Q: The target is the ABC-type transport auxiliary lipoprotein component domain-containing protein from Nitratiruptor.

Target sequence: MRFVWLIALLMMGCAQKVYHQPYIETTAHYHTKIFIGVADVELPDYLLIDKILVQEESERFIDFALAGEPDELLTKRLIAYLRSYLGNENVLHYPWEGDKVPRCIVKLHVDAIYIHADQLVIEGYYFDKKFVVKKDLQENIQQTFDSALQNLYAMVAKDVAKRCLHKKIDAN

Starting binder sequence: HRWWRGMGRRELRRFKRAVQRKNMPEIEAFLEREARRRRRRGGGSPEERAREFRARLERYLDRLADREMERLEAELEAQ

In silico complex, binder last:
Amino acid sequence: MRFVWLIALLMMGCAQKVYHQPYIETTAHYHTKIFIGVADVELPDYLLIDKILVQEESERFIDFALAGEPDELLTKRLIAYLRSYLGNENVLHYPWEGDKVPRCIVKLHVDAIYIHADQLVIEGYYFDKKFVVKKDLQENIQQTFDSALQNLYAMVAKDVAKRCLHKKIDAN
Amino acid sequence: HRWWRGMGRRELRRFKRAVQRKNMPEIEAFLEREARRRRRRGGGSPEERAREFRARLERYLDRLADREMERLEAELEAQ
Repeated sequence: MRFVWLIALLMMGCAQKVYHQPYIETTAHYHTKIFIGVADVELPDYLLIDKILVQEESERFIDFALAGEPDELLTKRLIAYLRSYLGNENVLHYPWEGDKVPRCIVKLHVDAIYIHADQLVIEGYYFDKKFVVKKDLQENIQQTFDSALQNLYAMVAKDVAKRCLHKKIDAN
Repeated sequence: HRWWRGMGRRELRRFKRAVQRKNMPEIEAFLEREARRRRRRGGGSPEERAREFRARLERYLDRLADREMERLEAELEAQ
């Protein structure tokens, strides 16, 4: 009796945090075997605090946590997306061990993620190309985030194909 | 000599995230103060103000990480 009551009291003191596992996918558009390196996604430090900034008349935050280290998880998802899109198992985390020289190195910089005017906005650059992805808020932020990420990774994949599948490695 | 300078990129990010989790009440207090300060001072477009807010938050988080790293270094030297 007393022991069970103590256990119940301890459980009432625990707060549970919802962690989101992003889900994005694509189908093959190419089949290639060239080596493509994917560097860690670059994020500002404030994106590590398990919150999304809401930028309206004033700033506030909502809770949003990923199921893992944000930069590592976004990098892993990008690699998986590029492997599927390019039909290419040689899309790998960079740097790697050994002498293999990648045909291309993909470095995605995410400069900001925020909510403004009822849209989730992701801003950044890759290949010196600036991007802005906007998605209207859906029923939940998790679904909105996955849709925005889908659009971003589709943009990256198309540019990787355009830029890397025909690029010749410099011999000098 | 700062031993953490040899950390890999992922190790450093994991450290920064751990520091932020440890100090979330302080970070939340900072966010509240900055939101009040910005409303009272005004100025600039909404977009410019939002960028400035994010920049100030970044600088604060950098200082917080440095503070915790220096504290840990000092504890190791005291052993």

All structures and changes in binding here are predictions, not measurements.

What happens in the first trial, with the binder replacements Arg13→Gln, Arg17→Gln, Met24→Gln and Glu58→Asp?

A: They are predicted to destabilize the complex greatly. In the starting design, binder Arg13 forms a salt bridge with target Asp45, and binder Arg17 with target Asp50 and Glu69. Neutral glutamines cannot supply that charge pairing, but the variant cannot be placed reliably, so the cause is uncertain. The starting design remains the parent, the best design so far, on which the next trial builds.

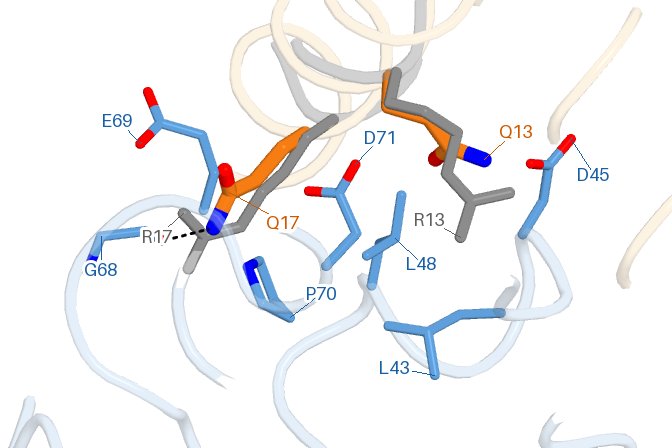
Arg17→Gln and Arg13→Gln near target Asp45, Leu48 and Glu69, with old side chains gray, new ones orange and target residues blue. Throughout, dashed lines are the polar contacts of just the one model drawn; a bond that most other predictions lack is treated as absent in the text.

Q: What about Phe53→Gln with Glu58→Arg?

A: This variant is predicted to bind far worse. Binder Phe53 rests against target Leu53, Glu59 and Phe61, whereas glutamine only grazes the latter two. Binder Arg58 pairs with target Asp45 but gives up the glutamate's hydrogen bonds to the target backbone. The new salt bridge apparently cannot offset the combined losses.

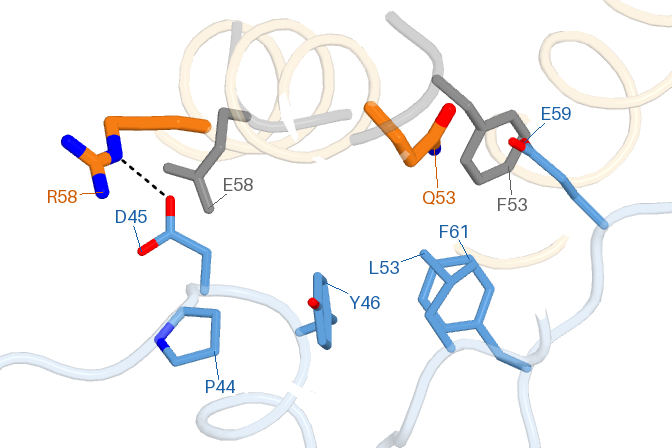
Glu58→Arg and Phe53→Gln beside target Asp45, Tyr46, Leu53 and Phe61.

Q: How do Arg39→Asn and Leu57→Met fare?

A: The pair is computed to be unfavorable. The shorter binder Asn39 nearly loses touch with target Ser58, while binder Met57 keeps target Tyr46 and adds Phe61. Binder Arg13 also loses its salt bridge to target Asp45, so the losses may outweigh the extra packing.

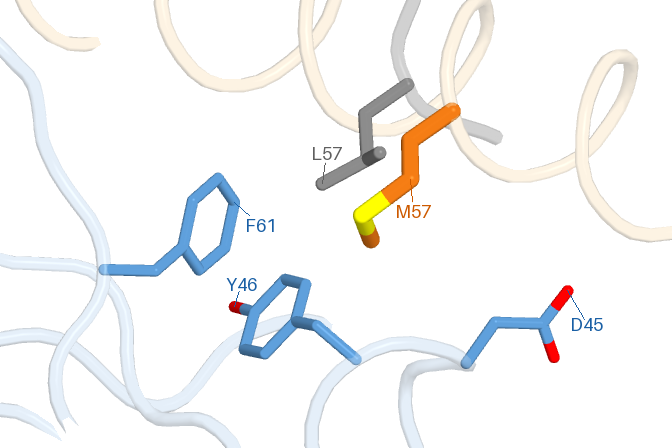
Leu57→Met with target Asp45, Tyr46 and Phe61.

Q: And Met24→Asn, Glu28→Gln and Leu61→Tyr?

A: These are predicted to impair binding severely. In the parent, binder Met24 touches target Ile49, binder Glu28 pairs with target Lys51, and binder Leu61 lies against target Asp45 and Tyr46. Lost hydrophobic contact, lost charge or added bulk could each matter, but no dependable arrangement emerges to distinguish them.

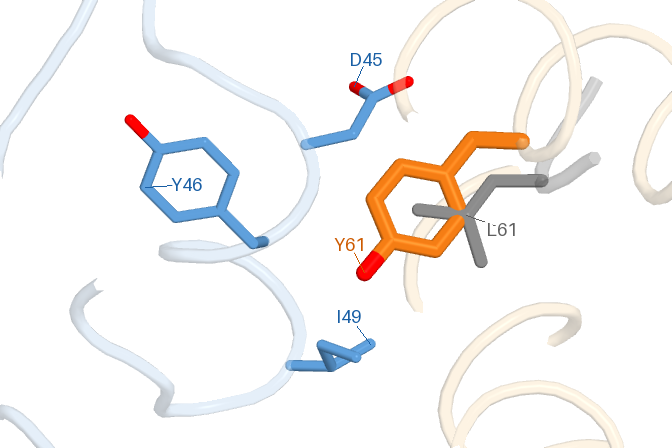
Leu61→Tyr near target Asp45, Tyr46 and Ile49.

Q: What comes of Arg21→Tyr with Phe53→Lys?

A: Binding is predicted to be far worse, and the variant's position is unresolved. The replacements remove the charge that binder Arg21 offers target Asp50 and put a lysine where the parent meets target Leu53 and Phe61. That nonpolar surface may accommodate a charge poorly.

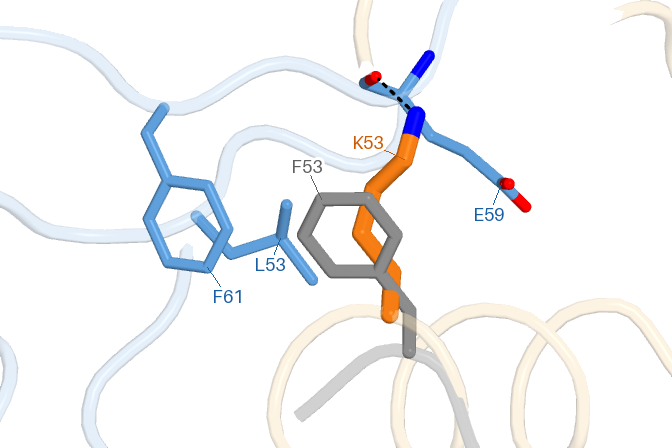
Phe53→Lys beside target Leu53, Glu59 and Phe61.

Q: What do Arg17→Ile, Arg38→Ala and Glu58→Lys do?

A: Together they are predicted to destabilize the complex. Binder Ile17 touches target Leu48 and Ile49 but cannot keep the arginine's salt bridges. Binder Ala38 loses the pairing with target Glu59, binder Lys58 finds no lasting partner, and the binder shifts. Weaker attraction to the target's acidic side chains is a plausible cause.

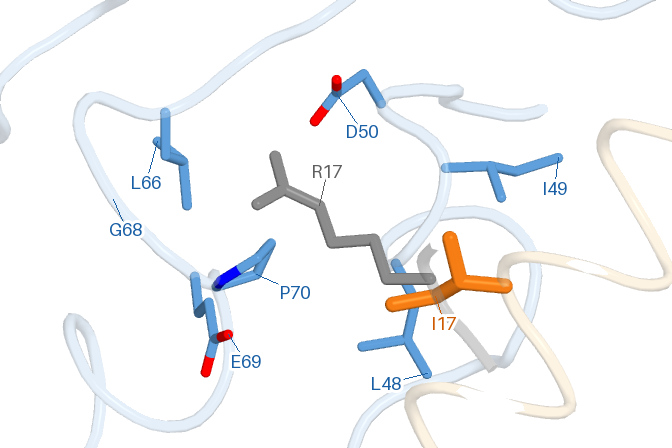
Arg17→Ile among target Leu48, Ile49, Asp50 and Glu69.

Q: How does the trial of Pro46→Glu, Ala50→Leu and Phe53→Thr turn out?

A: It is predicted to improve binding, and all three replacements, in the binder's second helix, enter the new parent. Binder Leu50 keeps the alanine's contact with target Gln55, adds a backbone hydrogen bond to it and reaches target His116, which binder Glu46 just brushes. Binder Thr53 retains only target Glu59, while binder Met24 now meets target Phe61. Leucine's longer reach may help, though its effect is not isolated.

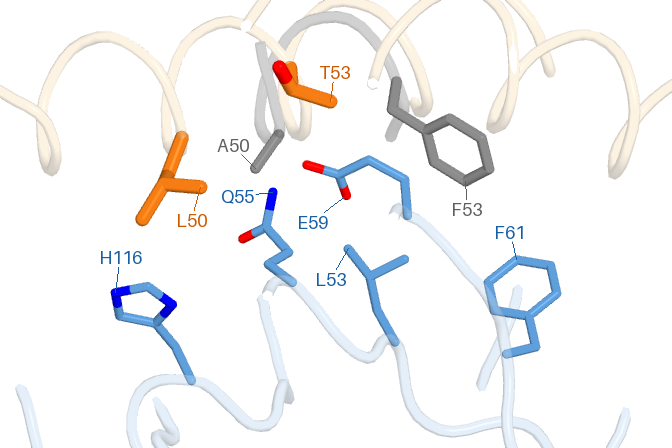
Ala50→Leu and Phe53→Thr with target Gln55, Glu59, Phe61 and His116.

Q: On that parent, what about Arg9→Ser, Arg13→Ser and Leu57→Gln?

A: The set is computed to be highly unfavorable, with no trustworthy placement. In the parent, binder Arg9 pairs with target Asp40, Glu42 and Asp71, and binder Arg13 also pairs with Asp71. Binder Leu57 nestles among target Tyr46, Leu53 and Phe61. Short, neutral serines probably forfeit the acidic patch, and polar glutamine probably suits the hydrophobic one poorly.

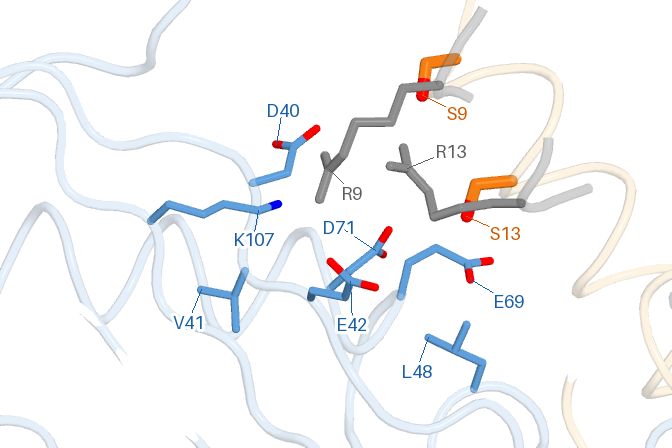
Arg9→Ser and Arg13→Ser near target Asp40, Glu42, Leu48 and Asp71.

Q: And Arg17→Asn, Gln20→Ala and Ala35→Arg?

A: That combination is predicted to bind worse. Binder Asn17 still touches target Leu48 and Ile49 but loses the salt bridge to Glu69 and the hydrogen bond to Leu48's backbone. Binder Ala20 no longer reaches target Asp45, and binder Arg35 keeps target Ser58 but not Glu59. Packing alone may be insufficient at binder position 17.

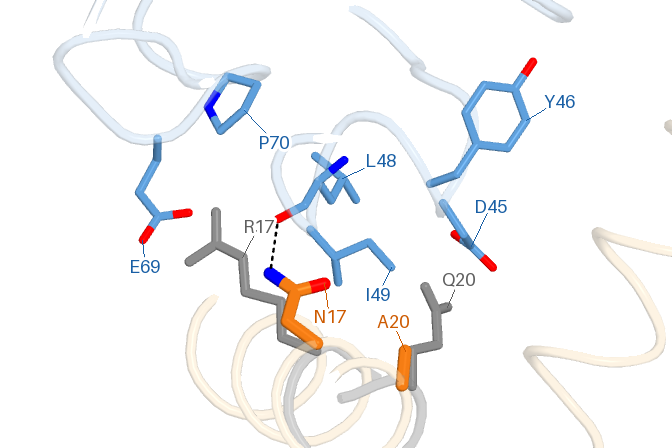
Arg17→Asn and Gln20→Ala beside target Asp45, Leu48, Ile49 and Glu69.

Q: What follows from Arg13→Gln with Leu50→Trp?

A: They are predicted to impair binding greatly. Binder Trp50 preserves the leucine's contacts and adds target Glu56 and Glu59, but binder Gln13 loses the salt bridge to target Asp71. Binder Arg38 also loses its hydrogen bond to the backbone of target Glu56. The missing charge, disturbance from the bulky ring, or both could be responsible.

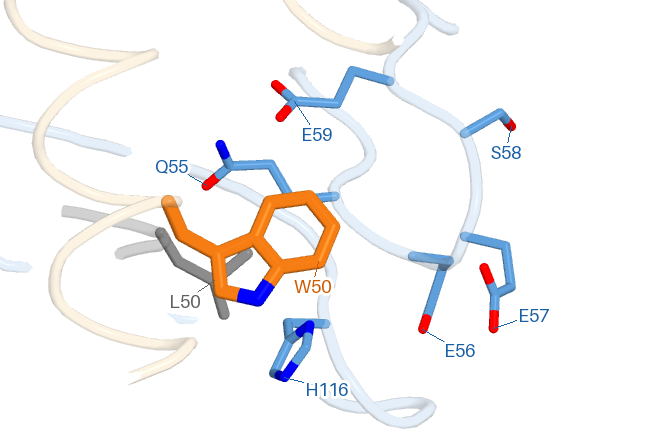
Leu50→Trp with target Gln55, Glu56, Glu59 and His116.

Q: How about Leu31→Phe, Arg51→Ile and Leu57→Phe?

A: The complex is predicted to be strongly destabilized, and its geometry becomes uncertain. In the parent, both binder leucines press against target Leu53 and Phe61, while binder Arg51 has no consistent target partner. Larger, rigid rings may crowd that shared patch despite being hydrophobic.

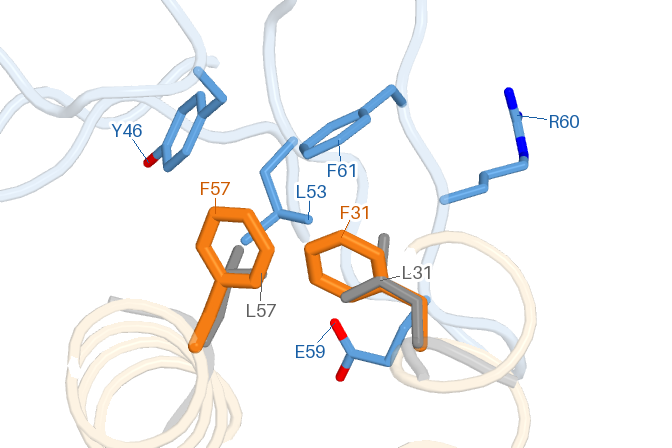
Leu31→Phe and Leu57→Phe, overlaid on the parent's pose, near target Tyr46, Leu53 and Phe61.

Q: What is the effect of Gln20→Met and Glu58→Asn?

A: This pair is predicted to stabilize the complex and is carried into the parent. Binder Met20 touches target Asp45 and Ile49 as glutamine does, but its nonpolar side chain may suit Ile49 better. Binder Asn58 removes a negative charge near target Asp45 and hydrogen-bonds to the backbone of target Asp111. Binder Arg54 also gains a hydrogen bond to target Tyr114.

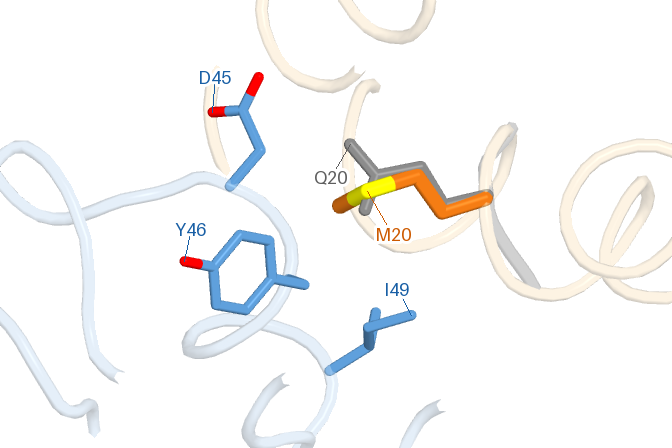
Gln20→Met beside target Asp45, Tyr46 and Ile49.

Q: What happens with Arg54→Met and Asn58→Ser?

A: The design is predicted to bind much worse. Binder Arg54 hydrogen-bonds to target Gln55 and Tyr114 and pairs with Glu123, whereas methionine merely leans on target Tyr46. Binder Ser58 loses the bond to target Asp111, and the binder moves. Losing the arginine's polar network is a likely contributor.

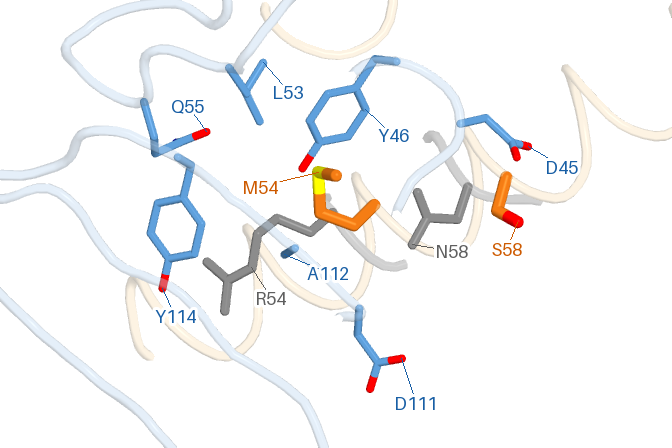
Arg54→Met and Asn58→Ser among target Tyr46, Gln55, Asp111 and Tyr114.

Q: And Thr53→Val with Asn58→Glu?

A: Predicted binding is essentially unchanged, so the parent stays. Binder Val53 touches target Glu59 just as the similarly sized threonine does, while binder Glu58 loses the bond to target Asp111. Unless the effects cancel, neither that bond nor the threonine's hydroxyl seems to matter much.

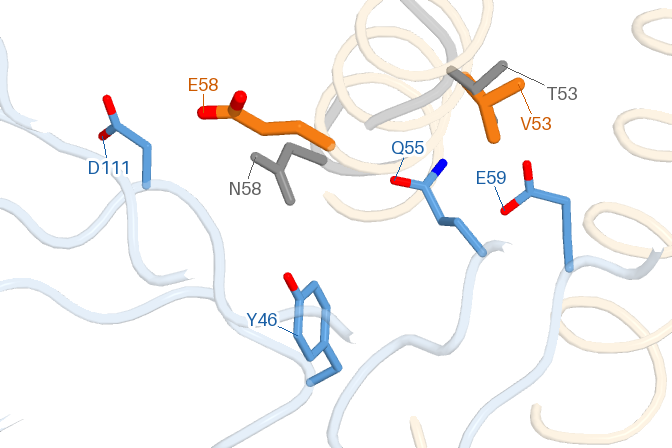
Asn58→Glu and Thr53→Val with target Tyr46, Gln55, Glu59 and Asp111.

Q: How do Arg10→Asp, Met20→Gln, Met24→Tyr and Leu50→Val fare?

A: They are computed to be very unfavorable. Binder Arg10 pairs with target Glu72, which aspartate would be expected to repel. The other replacements alter side chains lying against target Ile49, Phe61 and His116. Without a reliable bound structure, their separate roles stay unclear.

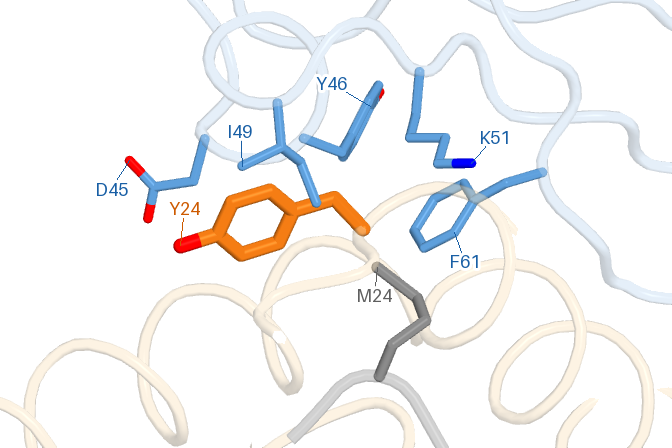
Met24→Tyr, overlaid on the parent's pose, near target Ile49, Lys51 and Phe61.

Q: What about Arg21→Ile, Glu28→Asp, Asn58→Ala and Asp62→Ala?

A: These are predicted to improve binding, and all are kept. Binder Ile21 gives up the salt bridge to target Asp50 but stays against Ile49, and binder Ala62 removes a like charge near target Asp45. Neither binder Asp28 nor Ala58 holds a steady contact. Binder Lys16 and Met20 now reach target Leu48, and binder Leu61 meets target Tyr46. Less repulsion and fuller packing may together explain the gain.

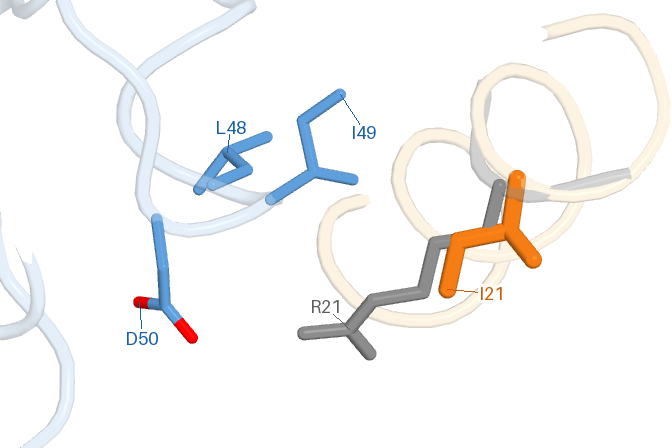
Arg21→Ile beside target Leu48, Ile49 and Asp50.

Q: Which design is best overall?

A: The one from that last trial, which is predicted to bind far better than the start. It carries Gln20→Met, Arg21→Ile, Glu28→Asp, Pro46→Glu, Ala50→Leu, Phe53→Thr, Glu58→Ala and Asp62→Ala.

Its sequence is: HRWWRGMGRRELRRFKRAVMIKNMPEIDAFLEREARRRRRRGGGSEEERLRETRARLARYLARLADREMERLEAELEAQ

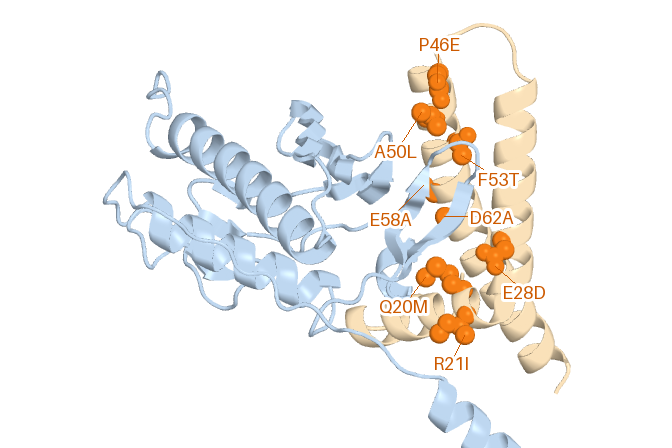
The whole final complex, with the target pale blue, the binder pale orange and side chains that differ from the start as orange spheres.

Q: What does this target want from a binder?

A: Since replacements always come in groups, each position's role is an inference. The predictions favor arginines at binder positions 9, 13 and 17, facing target Asp40, Glu69, Asp71 and Glu72. They also favor keeping binder Arg38 against target Glu59, and binder Arg54 against target Gln55, Tyr114 and Glu123.

For packing, they favor medium-sized nonpolar side chains. Binder Met20 and Ile21 cover target Ile49, binder Met24, Leu31, Leu57 and Leu61 cover the surface around target Tyr46 and Phe61, and binder Leu50 reaches target His116. Threonine or valine serves at binder position 53, and alanine suffices at 58 and 62.

They disfavor stripping those arginines, reversing the charge of binder Arg10, and putting polar or bulky aromatic side chains at those packing positions. An added contact is not enough for a predicted gain when established ones are lost alongside it.